# Shaping a minibinder for a UPF0102 protein

How can a small protein cover exposed hydrophobic side chains while satisfying the charges around them? That is the problem posed by this site on B0I21_1023, a UPF0102 protein from Sphingobacteriaceae.

Target sequence: MAKHLDDGKRGEAMAADFLRSQGYKIVTTNWRDRYCEVDIIAKDGGTLVFVEVKARTSIHYGTPETFVDGRKQALLIRAADTYLALSNHEGEIRFDIVSVYLGQEHQIELIKDAFWSN

Starting binder: DLIKKIFEVALKKTGSPEKAAELLESDYETVFKLMEENGVPLTPEQKKAIEFGPVLFKRALRKYARAAQ

The two are predicted to dock like this:
């Protein structure tokens, strides 16, 4: 339990640092509103980006690291929609995925515009 | 682009970017029925995405309506 929470927080911190290195400006992390949650909200130039962080600690079988199932996609769309209703952002929006492999040497992948949003 | 396709179908039906946007903003059943009647029915995943993002949908429609003028 505690190890999973620590790994998740480490993965999100590494993702935020990586995004900064790529020129993103971090707006907030762990944004929540009622039933909505977004790991990282950032800006890439004028684009507001909603980021899902996938943290992994071991070799695994299963879905590709870029996969976000339809239920999660819908929840992320709802969360982004809620955020936009509470903000005055007028520019473009995008959904990105950052995959972090905590048990391997600094393996980080960024997938820009990972699913339906534009 | 799904929303662009939806907007273009509505534009053909209404003849006006403003009326197309108004038609599409009325309710989701109108959007879904319009697409089905025009031979390009939306998948369940597409419908859910639209229903979960009403602000996103409206912003995209406004963008396409401005661009079409």
């Amino acid at each position: 339990m505690a190890k999973h929470l620590d790994d998740g927080k480490r993965g999100e911190a590494m993702a935020a640092d990586f995004l900064r290195s790529q020129g993103y400006k971090i707006v907030t992390t762990n944004w929540r509103d009622r039933y909505c949650e977004v790991d990282i909200i950032a800006k890439d130039g004028g684009t507001l980006v909603f980021v899902e962080v996938k943290a992994r600690t071991s070799i695994h079988y299963g879905t590709p690291e870029t996969f976000v199932d339809g239920r999660k996609q819908a929840l992320l769309i709802r969360a982004a929609d809620t955020y936009l209703a509470l903000s005055n952002h007028e520019g473009e929006i995008r959904f990105d995925i950052v995959s972090v492999y905590l048990g391997q040497e600094h393996q980080i992948e960024l997938i820009k515009d990972a699913f339906w949003s534009n | 682009d799904l929303i662009k396709k939806i907007f273009e179908v509505a534009l053909k039906k209404t003849g006006s970017p403003e009326k197309a946007a108004e038609l599409l903003e009325s309710d989701y059943e109108t959007v879904f029925k319009l697409m089905e009647e025009n031979g390009v029915p939306l998948t369940p995943e597409q419908k859910k995405a639209i229903e979960f993002g009403p602000v996103l949908f409206k912003r995209a429609l406004r963008k396409y309506a401005r661009a079409a003028q």

All structures and binding effects here are computed predictions, not measurements. The binder has 69 residues, and every residue mentioned with a higher number belongs to the target.

Initially, binder Leu56 nestles against target Ile77, Asp81, Leu84 and Ile93, while the backbones of Val55 and Leu56 hydrogen-bond to Asp81. Each design mutates the parent, the best binder so far.

## Leu56 to Ser, Arg59 to Glu

True or false: this design binds less tightly than the parent.

Prediction: True, and it finds no reliable pose, so the parent stays. Serine probably cannot replace leucine's hydrophobic packing, and glutamate cannot donate arginine's hydrogen bonds to the backbone of target His89 and Gly91.

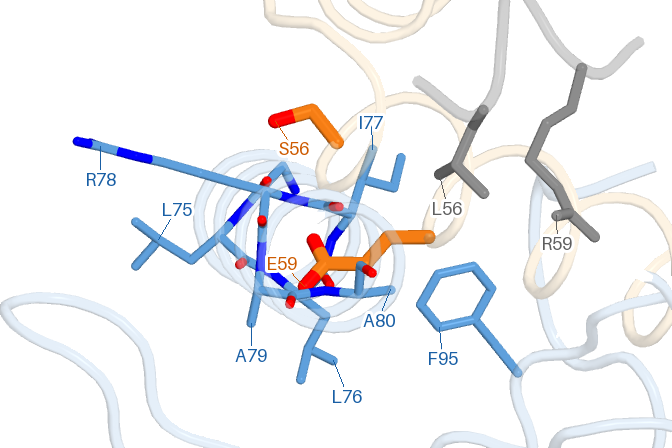
Leu56 to Ser and Arg59 to Glu, overlaid on the parent's pose near Ile77 and Phe95, with old side chains gray, new ones orange and target residues blue. Each close-up shows one of several predicted models, with close polar atoms joined by dashes; only those that persist from model to model count as bonds in the text.

## Phe52 to Leu, Pro54 to His

Relative to the parent, is this a tighter or a looser binder?

Prediction: Looser, with uncertain placement. In the parent, which stays, Phe52 rests on target Ala74 and Arg78, and Pro54 on Asp81. Removing proline may loosen the start of binder helix 5.

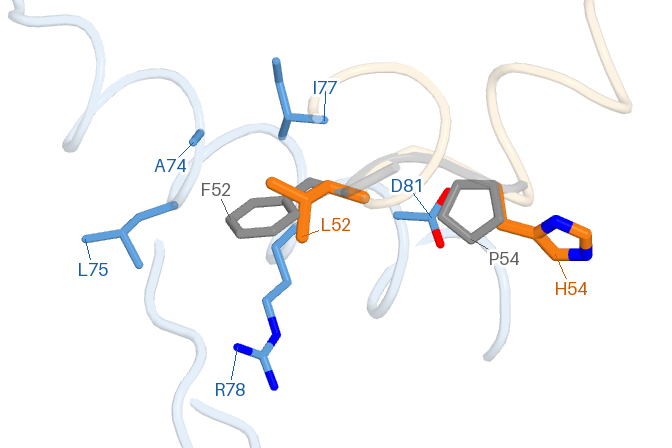
Phe52 to Leu and Pro54 to His, near Ala74, Arg78 and Asp81.

## Ala49 to Glu, Phe52 to Glu

Do these mutations weaken or strengthen the binder's grip?

Prediction: Neither, so the parent stays. Glu49 packs against target Ile77 and Trp116, which alanine only grazes. Glu52 keeps the Ala74 contact, adds Ile77 and forms a salt bridge with Arg78. The cost of drawing two carboxylates out of water may offset these gains.

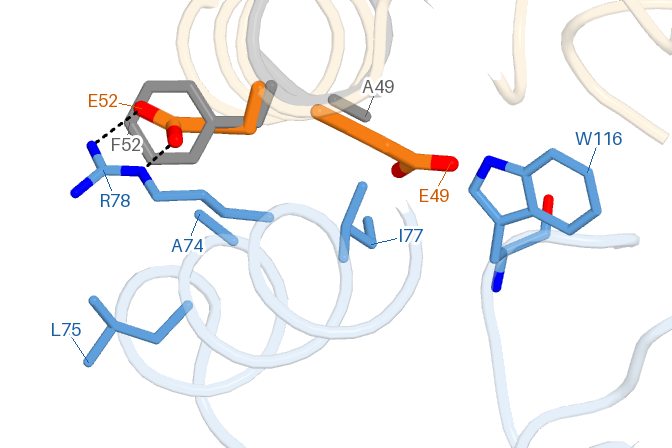
Ala49 to Glu and Phe52 to Glu, near Ile77, Arg78 and Trp116.

## Phe52 to Met, Leu56 to Phe

Would you expect these mutations to help engage the target?

Prediction: No, they should hinder engagement, and both are dropped. No dependable pose emerges. Phenylalanine may be too bulky for leucine's place between target Ile77 and Ile93, though flexible methionine could also contribute.

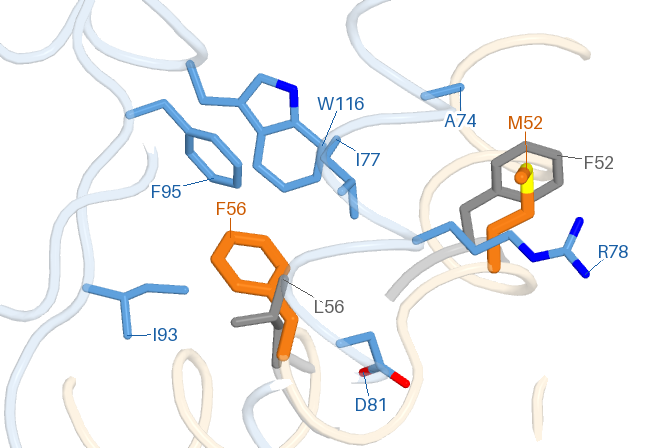
Phe52 to Met and Leu56 to Phe, near Ala74, Ile77 and Ile93.

## Gly53 to Lys, Pro54 to Lys

How do these mutations affect complex formation?

Prediction: It is disfavored, with no clear pose, and the parent stays. Gly53 only brushes target Ile77 and Asp81. Although lysines might complement that aspartate, replacing both glycine and proline may disturb the turn into helix 5.

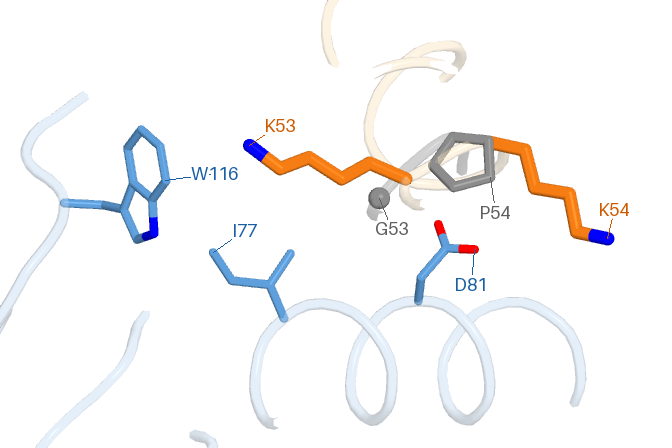
Gly53 to Lys and Pro54 to Lys, near Ile77 and Asp81.

## Glu8 to Gln, Pro54 to Asp

True or false: this design binds less tightly than the parent.

Prediction: True, so it is dropped. Its placement is unresolved, but Asp54 could repel target Asp81, against which the proline rests. Glu8 has no lasting target contact to lose.

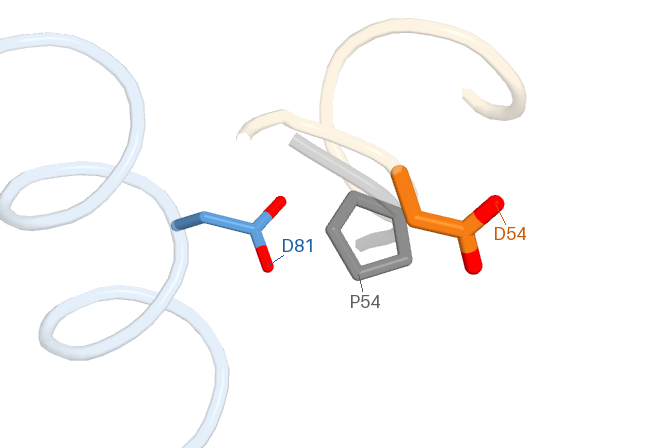
Pro54 to Asp, beside Asp81.

## Ile3 to Phe, Ala49 to Lys

Is this design a tighter or a looser binder than the parent?

Prediction: Tighter, and it becomes the parent. Lys49 reaches further than alanine, lying against target Ile77 and hydrogen-bonding to the Phe115 backbone and to both backbone and side chain of Asn118. Phe3 retains isoleucine's Trp116 contact, and binder Leu2 gains a backbone-to-backbone hydrogen bond with Ser117. Together, the mutations appear to secure the target's tail.

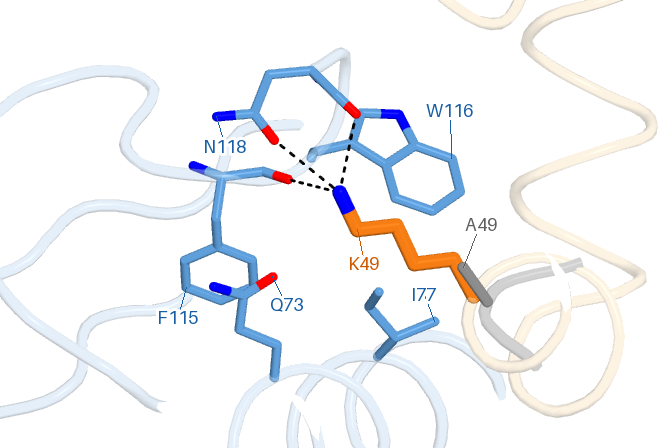
Ala49 to Lys, near Ile77, Phe115 and Asn118.

## Lys49 to Ala, Gly53 to Phe

Does this pair weaken or strengthen the grip?

Prediction: Neither; the grip is essentially unchanged and the parent stays. The binder shifts, setting Phe53 against target Ile77 and Arg78 and gaining contacts through Phe52 and Val55. This apparently balances losing lysine's interactions, the hold on Trp116 and Ser117, and Leu56's contact with Ile93.

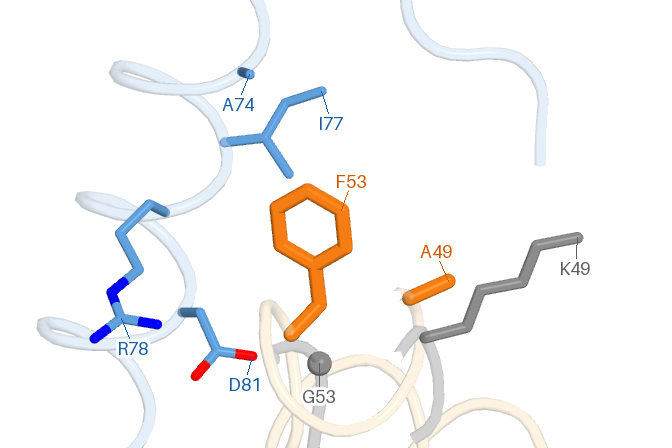
Lys49 to Ala and Gly53 to Phe near Ile77 and Arg78, with the parent overlaid on the new pose.

## Gly53 to Phe, Arg59 to Lys

Would you expect this pair to aid engagement?

Prediction: No, it should hinder it, and is dropped. Without a trustworthy pose, the cause is uncertain. Lysine may poorly mimic arginine's bonds to the target backbone, or Phe53 may fit badly with Lys49 still present.

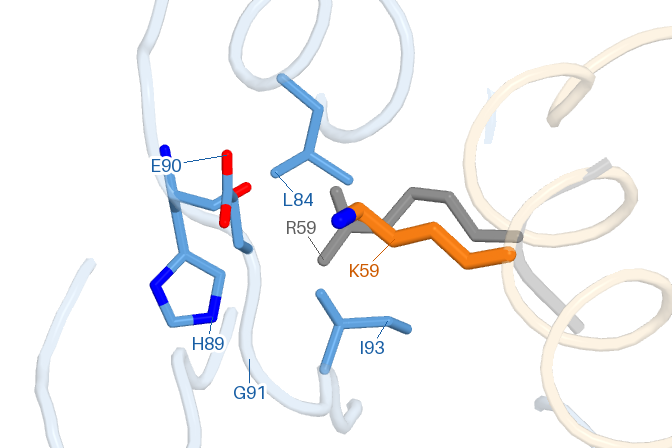
Arg59 to Lys, overlaid on the parent's pose near His89, Glu90 and Gly91.

## Phe52 to Ser, Val55 to Lys

What happens to complex formation?

Prediction: It is strongly favored, and both mutations carry forward. Ser52 keeps target Ala74 and exchanges Arg78 for Ile77, while binder Lys48 gains Ala74. Lys55 preserves valine's Asp81 contacts and reaches Ala85. A smaller residue may let helix 4 settle closer, and positive charge should suit Asp81, but the two effects cannot be separated.

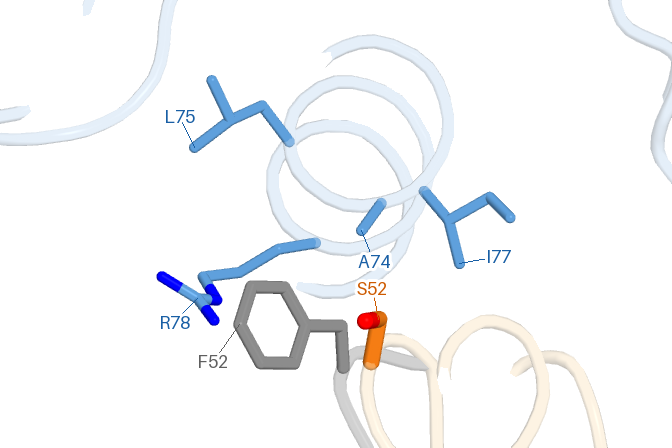
Phe52 to Ser, near Ala74, Ile77 and Arg78.

## Phe3 to Leu, Arg59 to Lys

True or false: this design binds less tightly than the parent.

Prediction: True, so the parent stays. Leu3 retains target Trp116 but loses Ser117. Lys59 still bonds to the Glu90 and Gly91 backbone, but loses the His89 bond and the packing against Leu84 and Glu90. Arginine's broad, flat tip probably spans this loop better.

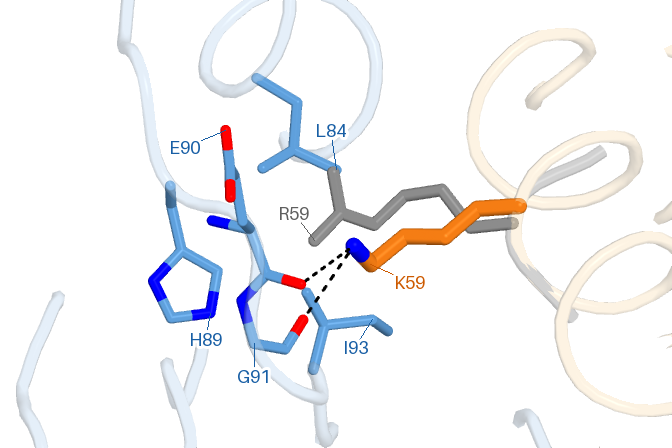
Arg59 to Lys, near Leu84, His89 and Gly91.

## Asp1 to Asn, Ala21 to Lys

Relative to the parent, is binding tighter or looser?

Prediction: Tighter, making this the new parent. The mutated residues' contacts do not explain why: position 1 still grazes target Ser117, and position 21 has no steady partner. Elsewhere, Leu56 gains Ala80, and Arg62 forms a salt bridge with Glu90 and takes over Arg59's bond to its backbone.

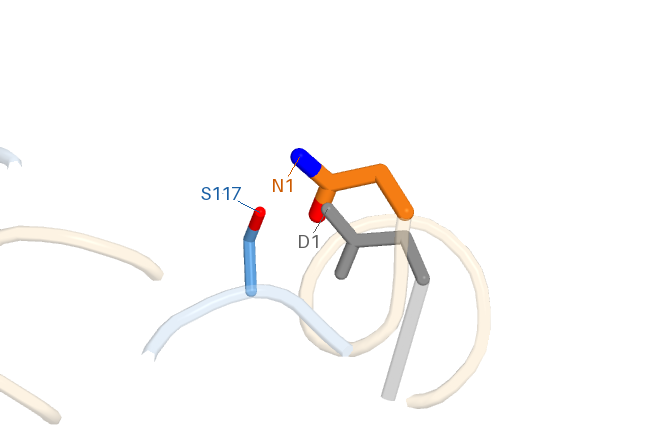
Asp1 to Asn, beside Ser117.

## Leu56 to Ile, Arg62 to Trp

Do these mutations weaken or strengthen the grip?

Prediction: They weaken it and are dropped. Ile56 keeps target Ile77, Ile93, Phe95 and Trp116 but no longer packs against Ala80, Asp81 or Leu84, perhaps because it branches nearer the backbone. Uncharged Trp62 loses both links to Glu90.

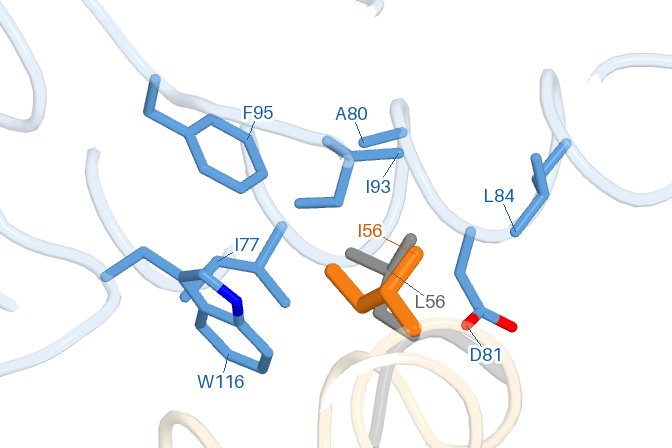
Leu56 to Ile, among Ile77, Ala80, Leu84 and Ile93.

## Phe3 to Ile, Ile50 to Val

Would you expect these mutations to help engage the target?

Prediction: No, they should greatly hinder engagement, so the parent stays. Ile3 keeps target Trp116 but loses Ser117. Lys49 trades an Asn118 bond for Gln73, and Leu56 and Arg62 each lose contact with part of the site. Neither residue at position 50 steadily touches the target, so valine may act through the binder's own packing.

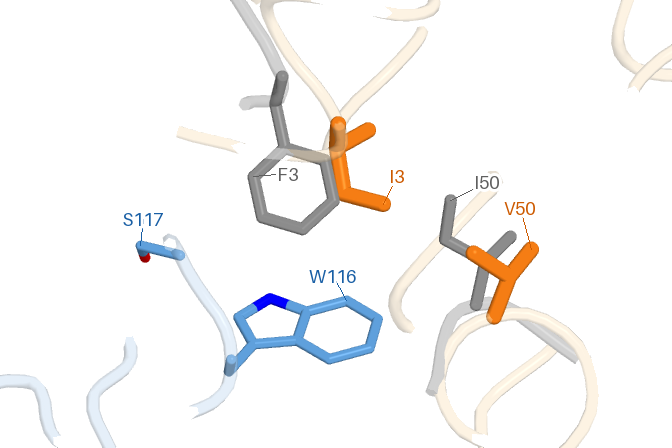
Phe3 to Ile and Ile50 to Val, with Trp116 and Ser117.

## Asn1 to His, Gly53 to Asn

How does complex formation respond?

Prediction: It is strongly disfavored, and the parent stays. His1 only skims the target's tail. Asn53 presses against Ile77 and Trp116, but Lys48 and Ser52 leave Ala74, and Lys49 loses an Asn118 bond. The added side chain may wedge helix 4 away.

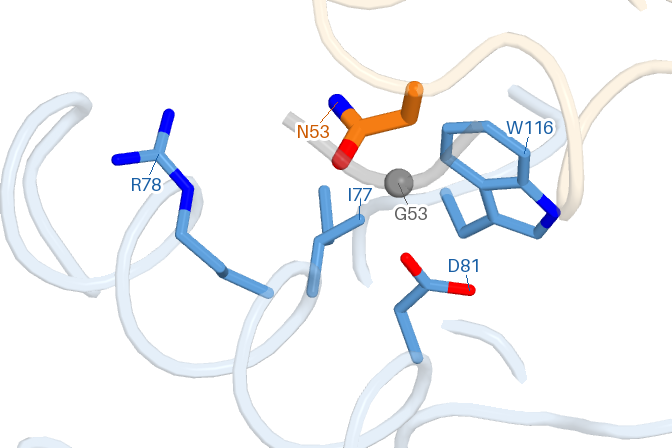
Gly53 to Asn, near Ile77 and Trp116.

## Lys48 to Glu, Pro54 to Gly

True or false: this design binds less tightly than the parent.

Prediction: True, much less tightly, so it is dropped. Glu48 still touches target Ala74, but Gly54 scarcely reaches Asp81, and Lys55 loses its packing and the Asp81 salt bridge it makes in the parent. Proline's rigidity may help position its neighbor, though the charge reversal could also matter.

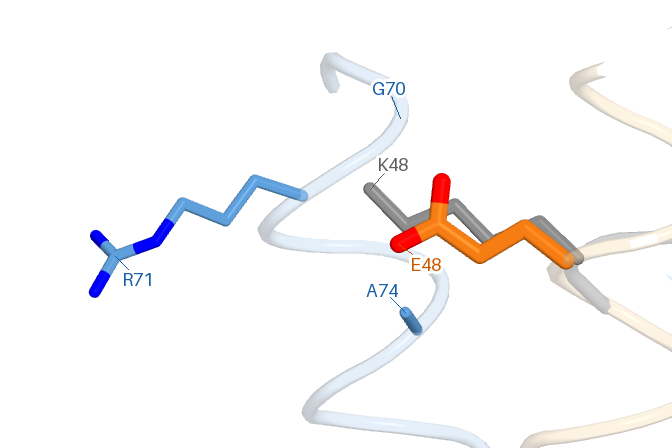
Lys48 to Glu, near Arg71 and Ala74.

## Gln46 to Ala, Arg59 to Tyr

Is this a tighter or a looser binder than the parent?

Prediction: Far looser, and the parent stays. Ala46 loses glutamine's bond to the target's Asn118 backbone, and Leu2 and Lys49 also lose contacts there. Tyr59 keeps Leu84 and His89 but gives up Glu90 and Gly91. Both edges of the interface seem to suffer.

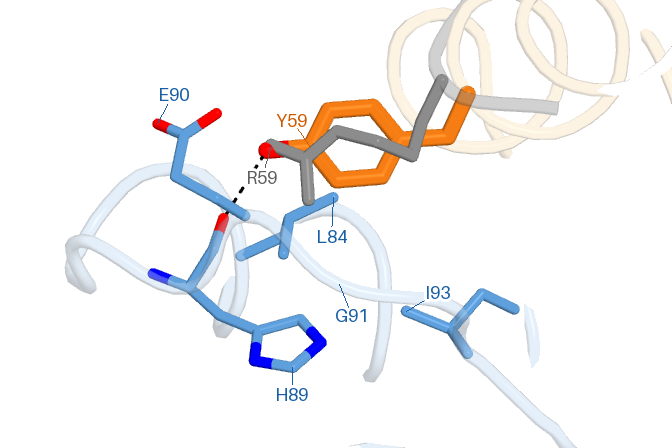
Arg59 to Tyr, near Leu84, His89 and Glu90.

## Pro54 to Asn, Lys55 to Val

Does this pair weaken or strengthen the grip?

Prediction: It weakens it greatly and is dropped. Asn54 swaps proline's packing for a backbone bond to target Asp81, and Ser52 bonds to Arg78. However, Val55 loses the Asp81 salt bridge and the Ala85 contact, while Leu56 leaves Ile77. Lost charge pairing and packing probably outweigh the new bonds.

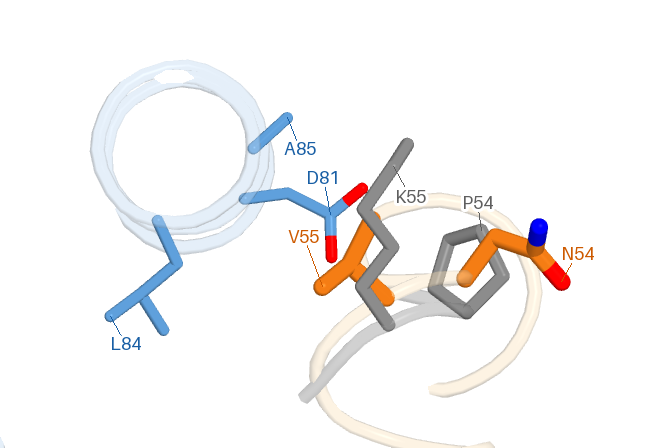
Pro54 to Asn and Lys55 to Val, near Asp81 and Ala85.

## What this target wants

The best design overall is predicted to bind far more tightly than the starting binder. It carries Asp1 to Asn, Ile3 to Phe, Ala21 to Lys, Ala49 to Lys, Phe52 to Ser and Val55 to Lys.

Final binder: NLFKKIFEVALKKTGSPEKAKELLESDYETVFKLMEENGVPLTPEQKKKIESGPKLFKRALRKYARAAQ

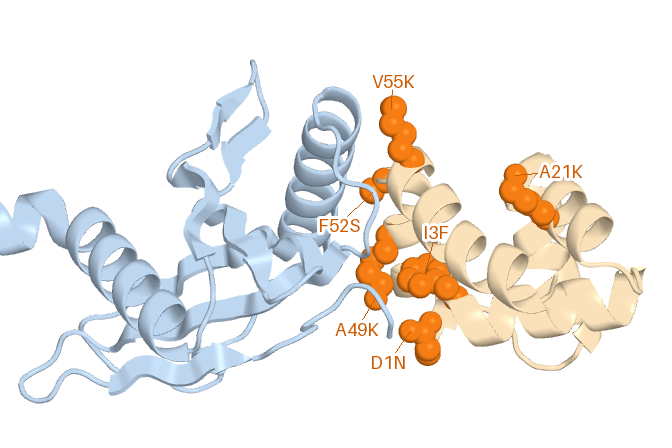
The final complex, with the target pale blue, the binder pale orange and mutated side chains as orange spheres.

Because the mutations come in pairs, preferences at single positions are inferences. The predictions favor leucine at binder position 56, filling the hydrophobic patch around target Ile77 and Ile93. Beside it, they favor small Ser52, a Gly53–Pro54 turn and positive Lys55 facing target Asp81.

At one edge, binder Arg59, Arg62 and Lys63 supply hydrogen-bond donors and positive charge to the target's His89–Glu92 loop. At the other, aromatic Phe3, the Leu2 backbone and the donors Gln46 and Lys49 hold the target's tail.

The predictions argue against replacing Pro54, Leu56 or Arg59, or shrinking Phe3, since every such design fares worse. They also discourage a side chain at position 53, which is tolerated only as phenylalanine alongside Ala49, in a shifted pose and with no predicted gain.